The binder covers a largely helical surface of the DUF3263 domain-containing protein from Branchiibius hedensis, where nonpolar side chains lie among arginines and acidic residues. It is an antibody Fv that makes contact mainly through CDR-H2, CDR-H3 and CDR-L3. All structures and outcomes here come from computed predictions of the interface, not from experiments.

Target: MSETRSNAESRPSMADLLAFERAWLGRRRDGAYDAAVRQEFGVTTVRHLQRVNALLDDPEAMALDPVTCRVLRSRRAAGMRQRG

Starting design: VH: QVQLVQSGAEVKKPGSSVKVSCKASGGSSKNVEIGWVRQAPGQGLEWVGSVFIRFNVANYARKFQGRVTITADKSSNIAYMELTSLRFEDTAVYYCARVEYSTGSSDDSDGYEYLAVWGQGTTVTVSS VL: QSALTQPPSASGSPGQSVTISCTGTYNDGGEYFAFSWYQQHAGKVPKLMIFEVSKRPSGVPDRFSGSKSGNTASLTVSGLQAEDEADYYCSSLLYETRKGVFGGGTKLTVL

Predicted starting complex, target first:
Amino acid sequence: MSETRSNAESRPSMADLLAFERAWLGRRRDGAYDAAVRQEFGVTTVRHLQRVNALLDDPEAMALDPVTCRVLRSRRAAGMRQRG
Amino acid sequence: QVQLVQSGAEVKKPGSSVKVSCKASGGSSKNVEIGWVRQAPGQGLEWVGSVFIRFNVANYARKFQGRVTITADKSSNIAYMELTSLRFEDTAVYYCARVEYSTGSSDDSDGYEYLAVWGQGTTVTVSS
Amino acid sequence: QSALTQPPSASGSPGQSVTISCTGTYNDGGEYFAFSWYQQHAGKVPKLMIFEVSKRPSGVPDRFSGSKSGNTASLTVSGLQAEDEADYYCSSLLYETRKGVFGGGTKLTVL
Repeated sequence: MSETRSNAESRPSMADLLAFERAWLGRRRDGAYDAAVRQEFGVTTVRHLQRVNALLDDPEAMALDPVTCRVLRSRRAAGMRQRG
Repeated sequence: QVQLVQSGAEVKKPGSSVKVSCKASGGSSKNVEIGWVRQAPGQGLEWVGSVFIRFNVANYARKFQGRVTITADKSSNIAYMELTSLRFEDTAVYYCARVEYSTGSSDDSDGYEYLAVWGQGTTVTVSS
Repeated sequence: QSALTQPPSASGSPGQSVTISCTGTYNDGGEYFAFSWYQQHAGKVPKLMIFEVSKRPSGVPDRFSGSKSGNTASLTVSGLQAEDEADYYCSSLLYETRKGVFGGGTKLTVL
């Protein structure tokens, strides 16, 4: 059996991911964030952030929540400069 | 059409706690943020904090950190603000309001919020 | 401390224009200015008059206008009427930090 399981086991929508991230924009991503991610999406924070990063490259995300996308893109760019 | 209905007036003694409710109804969005603002007699408006009802994620003004707890019940669409260790100076009208976001296309208006719809207010009187 | 400073009072005669200023002061090196304005008649709930610096919600008369220059936002009430007598508050709610502040309020008197 591969990754073609039942449709009832769905990924969160782009809208759901953006709504969650908007709620956390004013908070640090600490242990409470990790717990909230697990509770809401059933995945690790690492997996969740991979999903968030992928959606930020999707033009549909900008149409759904342009303000949240701009903030998250800005924070991603700042993190990349720090690693550089 | 969004409506916010708050719980009734309260009279409390110093050192006790009060919990004010704000029921949101109407509108089509499931992603509602409720802000809390207080106003002491003869004084100005003061930001307390907010909560996203769907996720029960709250934020607090620094002045109120440690004494206020803002929560929400997604199933009833009610936000709550609880203030503990009440003092005489906590006597005020406590308003809830629906937080809206700027969706502006230019300049520095993006990333700011405003309070479009207000509840009727809840008077809390702290008296011995 | 980040703050929004308003004059405590303003006045004008019917038909005149009155401008209420709201100047942000720095706290942590960030820029600070009012984004929205609220009207409150005595004993009533506040009402949103201006958002996004200069936009009016539906139902707010066009004699209420907003503008900004640097850290100073302005609310102008033209064609002043007796019903405009109220307290006016500027506000800055920044969604990135979830921090908010109101100005101290300006009591507008119609002479």

Numbering is sequential along each chain. Binder residues carry VH or VL, and unprefixed residues belong to the target. Each design is built on the incumbent, the best so far, and compared with it.

## VH 102 and VL 98

VH Ser102 grazes Val67, and VL Arg98 rests against Gly26. What follows from VH p.Ser102Gly with VL p.Arg98Thr?

The design ranks worse. The glycine still grazes Val67, but the threonine finds no lasting partner. The binder shifts, separating VL Tyr95 from Leu25 and VL Glu96 from Val71. Either mutation could be responsible.

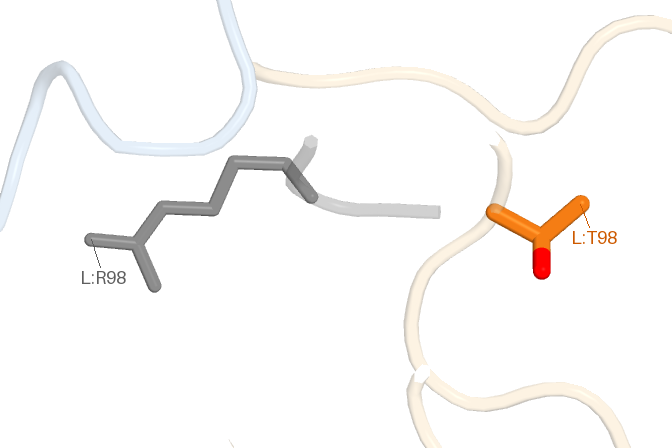
VL p.Arg98Thr, old binder overlaid on the new pose, with the old side chain gray, the new orange, and no target residue (blue elsewhere) in range. These views use one predicted model apiece and draw its polar contacts as dashes; some don't hold up in repeat predictions, and the text doesn't count them.

## VH 31 and VL 96

VH Asn31 brushes Ala19, while VL Glu96 lies against Val71. How do VH p.Asn31Arg and VL p.Glu96Arg fare?

Together they are predicted to be harmful. The arginines contact Ala19 and Val71 respectively, but VH Arg31 sits near Arg22, so repulsion may contribute.

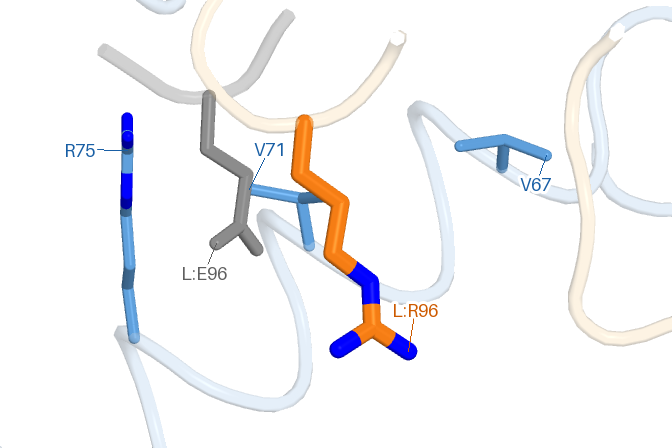
VL p.Glu96Arg beside Val67, Val71 and Arg75.

## VH 54 and VH 101

VH Arg54 forms a salt bridge with Asp16, and VH Tyr101 leans on Arg22. What comes of VH p.Arg54Lys with VH p.Tyr101Asn?

This pair ranks far worse. Lysine keeps the bridge and asparagine still meets Arg22, so the contacts leave the drop unexplained.

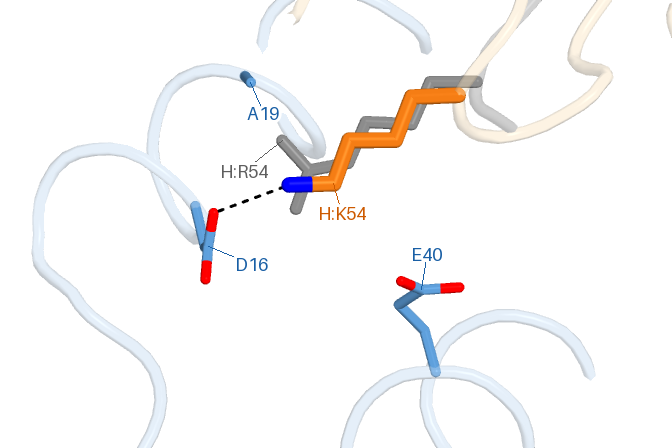
VH p.Arg54Lys with Asp16, Ala19 and Glu40.

## VH 110

VH Asp110 makes a salt bridge with Arg70. What does VH p.Asp110Tyr do?

It is predicted to be helpful and joins the incumbent. The bridge is gone, and tyrosine only skims Val71. Perhaps an uncharged residue suits this partly nonpolar patch, though the contacts show no clear gain.

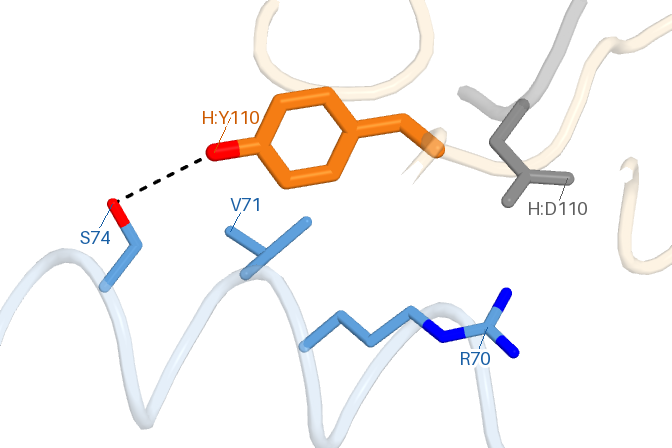
VH p.Asp110Tyr near Arg70, Val71 and Ser74.

## VH 55 and VL 96

VH Phe55 nestles among Ala19, Phe20, Ala23 and Glu40. VL Glu96 touches Val71 and has a backbone hydrogen bond to Arg75. Where do VH p.Phe55Leu and VL p.Glu96Lys lead?

The design ranks far worse, and the binder cannot be placed reliably. The lost ring, the reversed charge or both may be to blame.

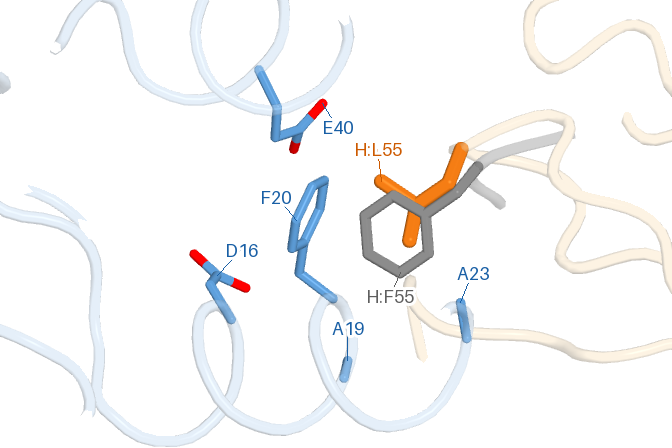
VH p.Phe55Leu among Asp16, Ala19, Phe20, Ala23 and Glu40.

## VL 98

VL Arg98 now only brushes Arg22, Leu25 and Gly26. Does VL p.Arg98Lys matter?

It ranks better and is carried forward. Lysine lightly touches Gly26, and VH Thr103 gains contact with Val67. A slimmer positive side chain may let the neighbouring loops settle.

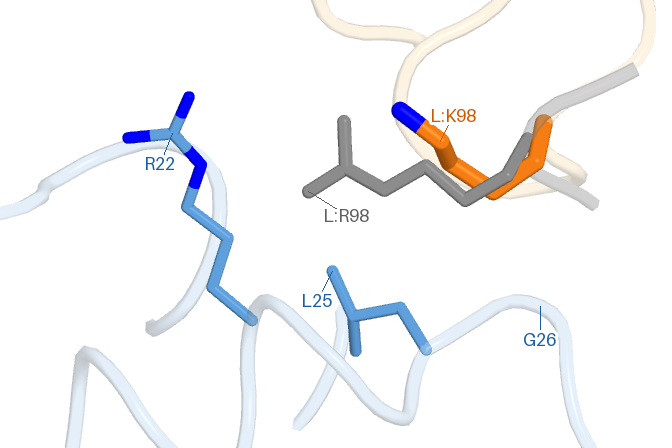
VL p.Arg98Lys beside Arg22, Leu25 and Gly26.

## VL 97

VL Thr97 makes only glancing contact with Gly26. What should we expect from VL p.Thr97Gly?

The mutation is predicted to be very harmful. Glycine holds no contact, VL Tyr95 leaves Arg22 and Val67, and VH Tyr101 loses a hydrogen bond to Asp65. Added flexibility plausibly unsettles CDR-L3.

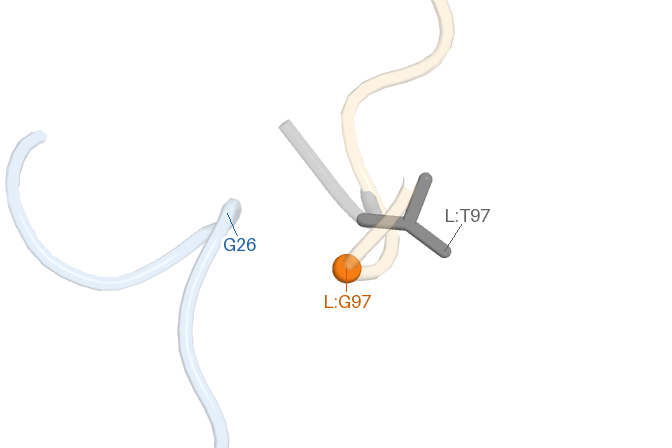
VL p.Thr97Gly near Gly26, old binder overlaid on the new pose.

## VH 54

VH Arg54 still pairs with Asp16. How does VH p.Arg54Trp compare?

It ranks about level, so the incumbent stays. Tryptophan hydrogen-bonds to Glu40, which may offset the lost salt bridge.

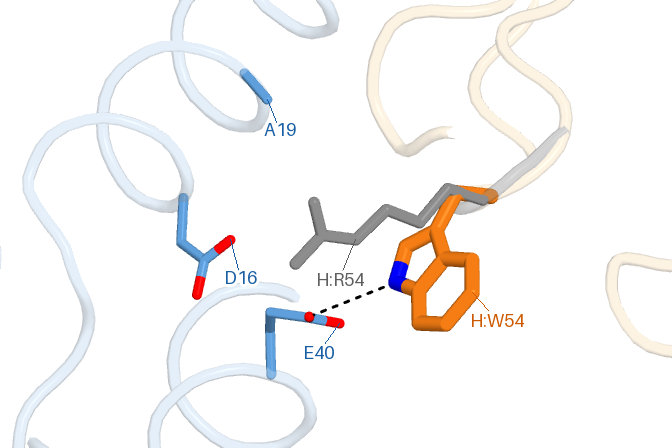
VH p.Arg54Trp with Asp16, Ala19 and Glu40.

## VH 103

VH Thr103 sits against Pro66 and Val67. What happens when VH p.Thr103Val swaps its hydroxyl for a methyl?

The swap is predicted to be harmless, but is not kept. Valine retains the Val67 contact, suggesting that the hydroxyl and the Pro66 contact add little.

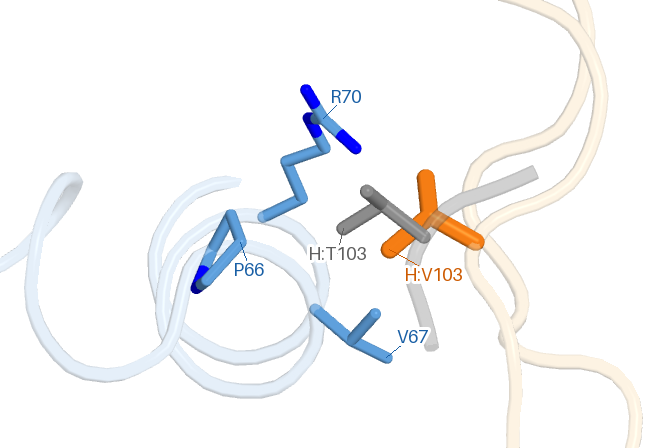
VH p.Thr103Val beside Pro66, Val67 and Arg70.

## VH 55

The ring of VH Phe55 contacts Ala19, Phe20 and Glu40. What is the effect of VH p.Phe55Lys?

The result ranks far worse, with no dependable placement of the binder. Although lysine could in principle pair with Glu40, this patch seems to need nonpolar bulk.

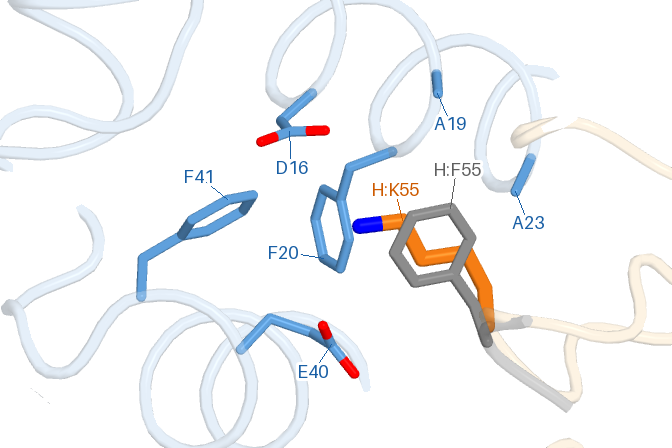
VH p.Phe55Lys overlaid on the earlier pose, near Ala19, Phe20, Ala23 and Glu40.

## VH 52 and VH 110

VH Phe52 covers Arg22 and Ala23, while VH Tyr110 currently has no stable partner. What about VH p.Phe52Trp with VH p.Tyr110Thr?

The combination is predicted to be very harmful. Tryptophan keeps both contacts and threonine stays unengaged. The larger ring might crowd the site, but the contacts offer no explanation and neither mutation is tested alone.

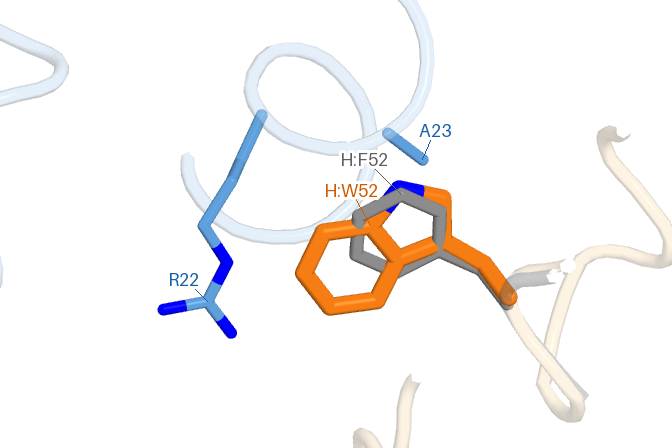
VH p.Phe52Trp against Arg22 and Ala23.

## VH 33 and VL 95

VH Glu33 forms a salt bridge with Arg22. VL Tyr95 contacts Arg22, Leu25 and Val67 and hydrogen-bonds to Thr68. How do VH p.Glu33Gln and VL p.Tyr95Phe rank?

They rank better, and both enter the incumbent. Glutamine has no lasting contact, while phenylalanine lies against Arg22, Leu25, Val67, Thr68 and Val71. VH Tyr110 gains Arg70 and Ser74, and VL Glu96 regains its backbone bond to Arg75. Broader packing may outweigh the lost polar bonds, though the credit cannot be divided.

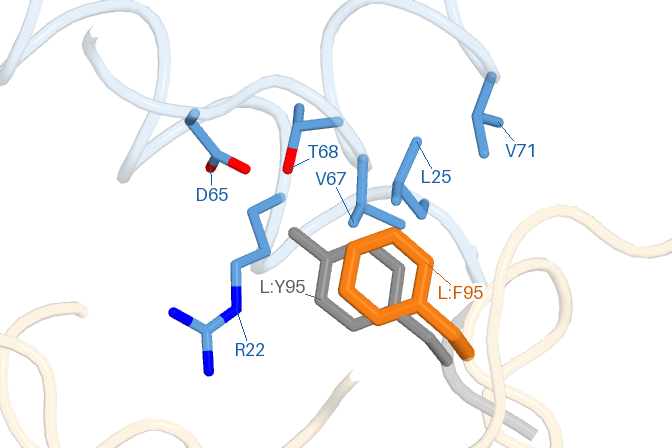
VL p.Tyr95Phe among Arg22, Leu25, Val67, Thr68 and Val71.

## VH 52

VH Phe52 still spans Arg22 and Ala23. What does shrinking it with VH p.Phe52Val do?

The ranking hardly moves, and phenylalanine stays. Valine touches only Ala23, VH Tyr110 leaves Arg70 and Ser74, and VH Tyr101 settles against Asp65. A ring appears dispensable here.

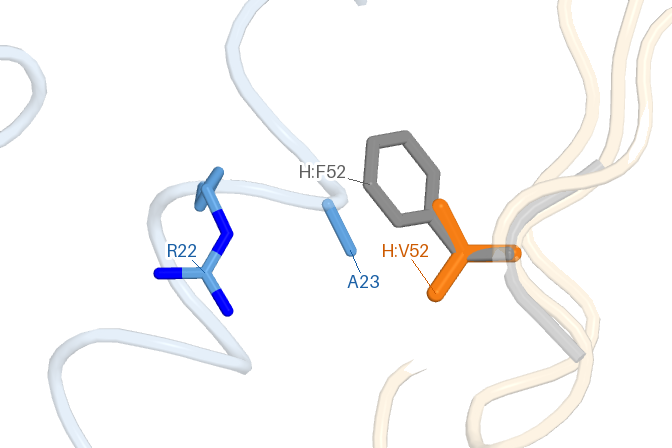
VH p.Phe52Val beside Arg22 and Ala23.

## VL 98 again

VL Lys98 rests on Gly26. How does VL p.Lys98Tyr fare?

It ranks worse. Tyrosine reaches both Leu25 and Gly26, and some neighbours gain contacts, but VH Tyr101 loses Val67 and its bond to Asp65, and VH Tyr110 loses Val71. The local gain seems to come at the expense of CDR-H3.

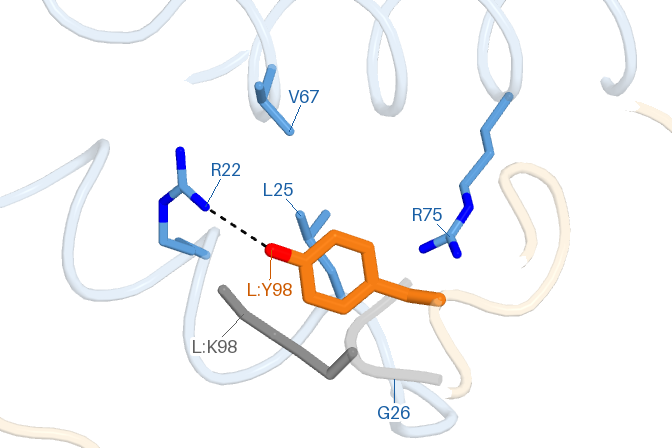
VL p.Lys98Tyr near Arg22, Leu25 and Gly26, old binder overlaid on the new pose.

## Histidine at VH 110

VH Tyr110 lies along Arg70, Val71 and Ser74. Does VH p.Tyr110His change anything?

It is predicted to be harmless, and the incumbent stands. Histidine makes no persistent contact, which suggests that the tyrosine's packing contributes little.

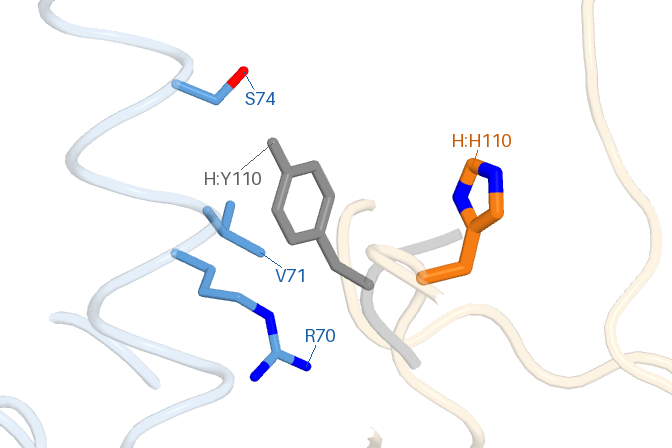
VH p.Tyr110His with Arg70, Val71 and Ser74.

## VH 52 and VL 97

VH Phe52 meets Arg22 and Ala23, and VL Thr97 skims Gly26. What results from VH p.Phe52Tyr with VL p.Thr97Ala?

This design ranks worse. Tyrosine keeps only Ala23, alanine has no steady partner, and VH Tyr110 lets go of Arg70, Val71 and Ser74. A disturbed CDR-L3 would fit the earlier glycine result, but either mutation could contribute.

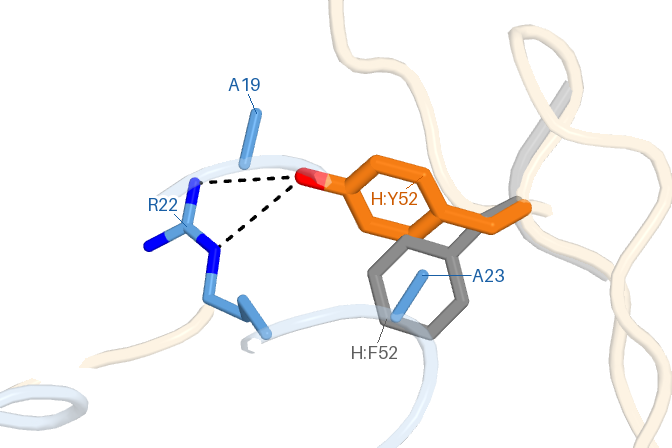
VH p.Phe52Tyr near Ala19, Arg22 and Ala23.

## Phenylalanine at VH 110

With VH Tyr110 against Arg70, Val71 and Ser74, what happens when VH p.Tyr110Phe removes its hydroxyl?

The two rank about the same, so tyrosine remains. Phenylalanine makes the same contacts, and the hydroxyl looks unnecessary.

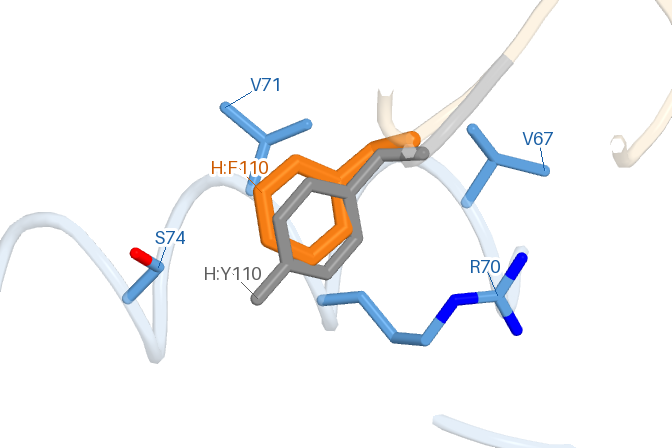
VH p.Tyr110Phe beside Val67, Arg70, Val71 and Ser74.

## What the predictions favor

The best design carries VH p.Glu33Gln, VH p.Asp110Tyr, VL p.Tyr95Phe and VL p.Arg98Lys. It ranks far better than the start, and its interface is predicted with confidence.

Final design: VH: QVQLVQSGAEVKKPGSSVKVSCKASGGSSKNVQIGWVRQAPGQGLEWVGSVFIRFNVANYARKFQGRVTITADKSSNIAYMELTSLRFEDTAVYYCARVEYSTGSSDDSYGYEYLAVWGQGTTVTVSS VL: QSALTQPPSASGSPGQSVTISCTGTYNDGGEYFAFSWYQQHAGKVPKLMIFEVSKRPSGVPDRFSGSKSGNTASLTVSGLQAEDEADYYCSSLLFETKKGVFGGGTKLTVL

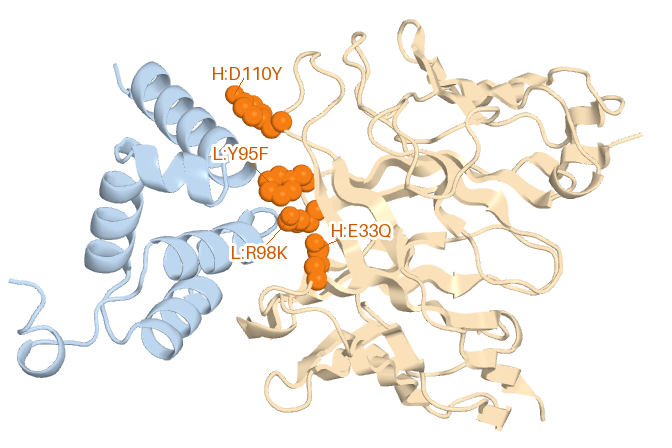
The final complex, target pale blue and binder pale orange, with mutated side chains as orange spheres.

The predictions favor an interface carried by aromatic rings: VH Phe55 against Ala19 and Phe20, VL Phe95 among Leu25, Val67 and Val71, and VH Tyr101 beside Arg22 with a hydrogen bond to Asp65. VH Lys30 and VH Arg54 add salt bridges to Asp16, though tryptophan can replace the arginine.

They also favor threonine at VL 97 and lysine at VL 98, despite their sparse contacts. Tyrosine beats aspartate at VH 110, where histidine and phenylalanine serve about as well, and VH 52 accepts phenylalanine or valine.

The predicted choices to avoid are lysine at VH 55, glycine at VL 97 and tyrosine at VL 98. Positive charge at VL 96, larger side chains at VH 52 and asparagine at VH 101 are also suspect, but appear only alongside other mutations.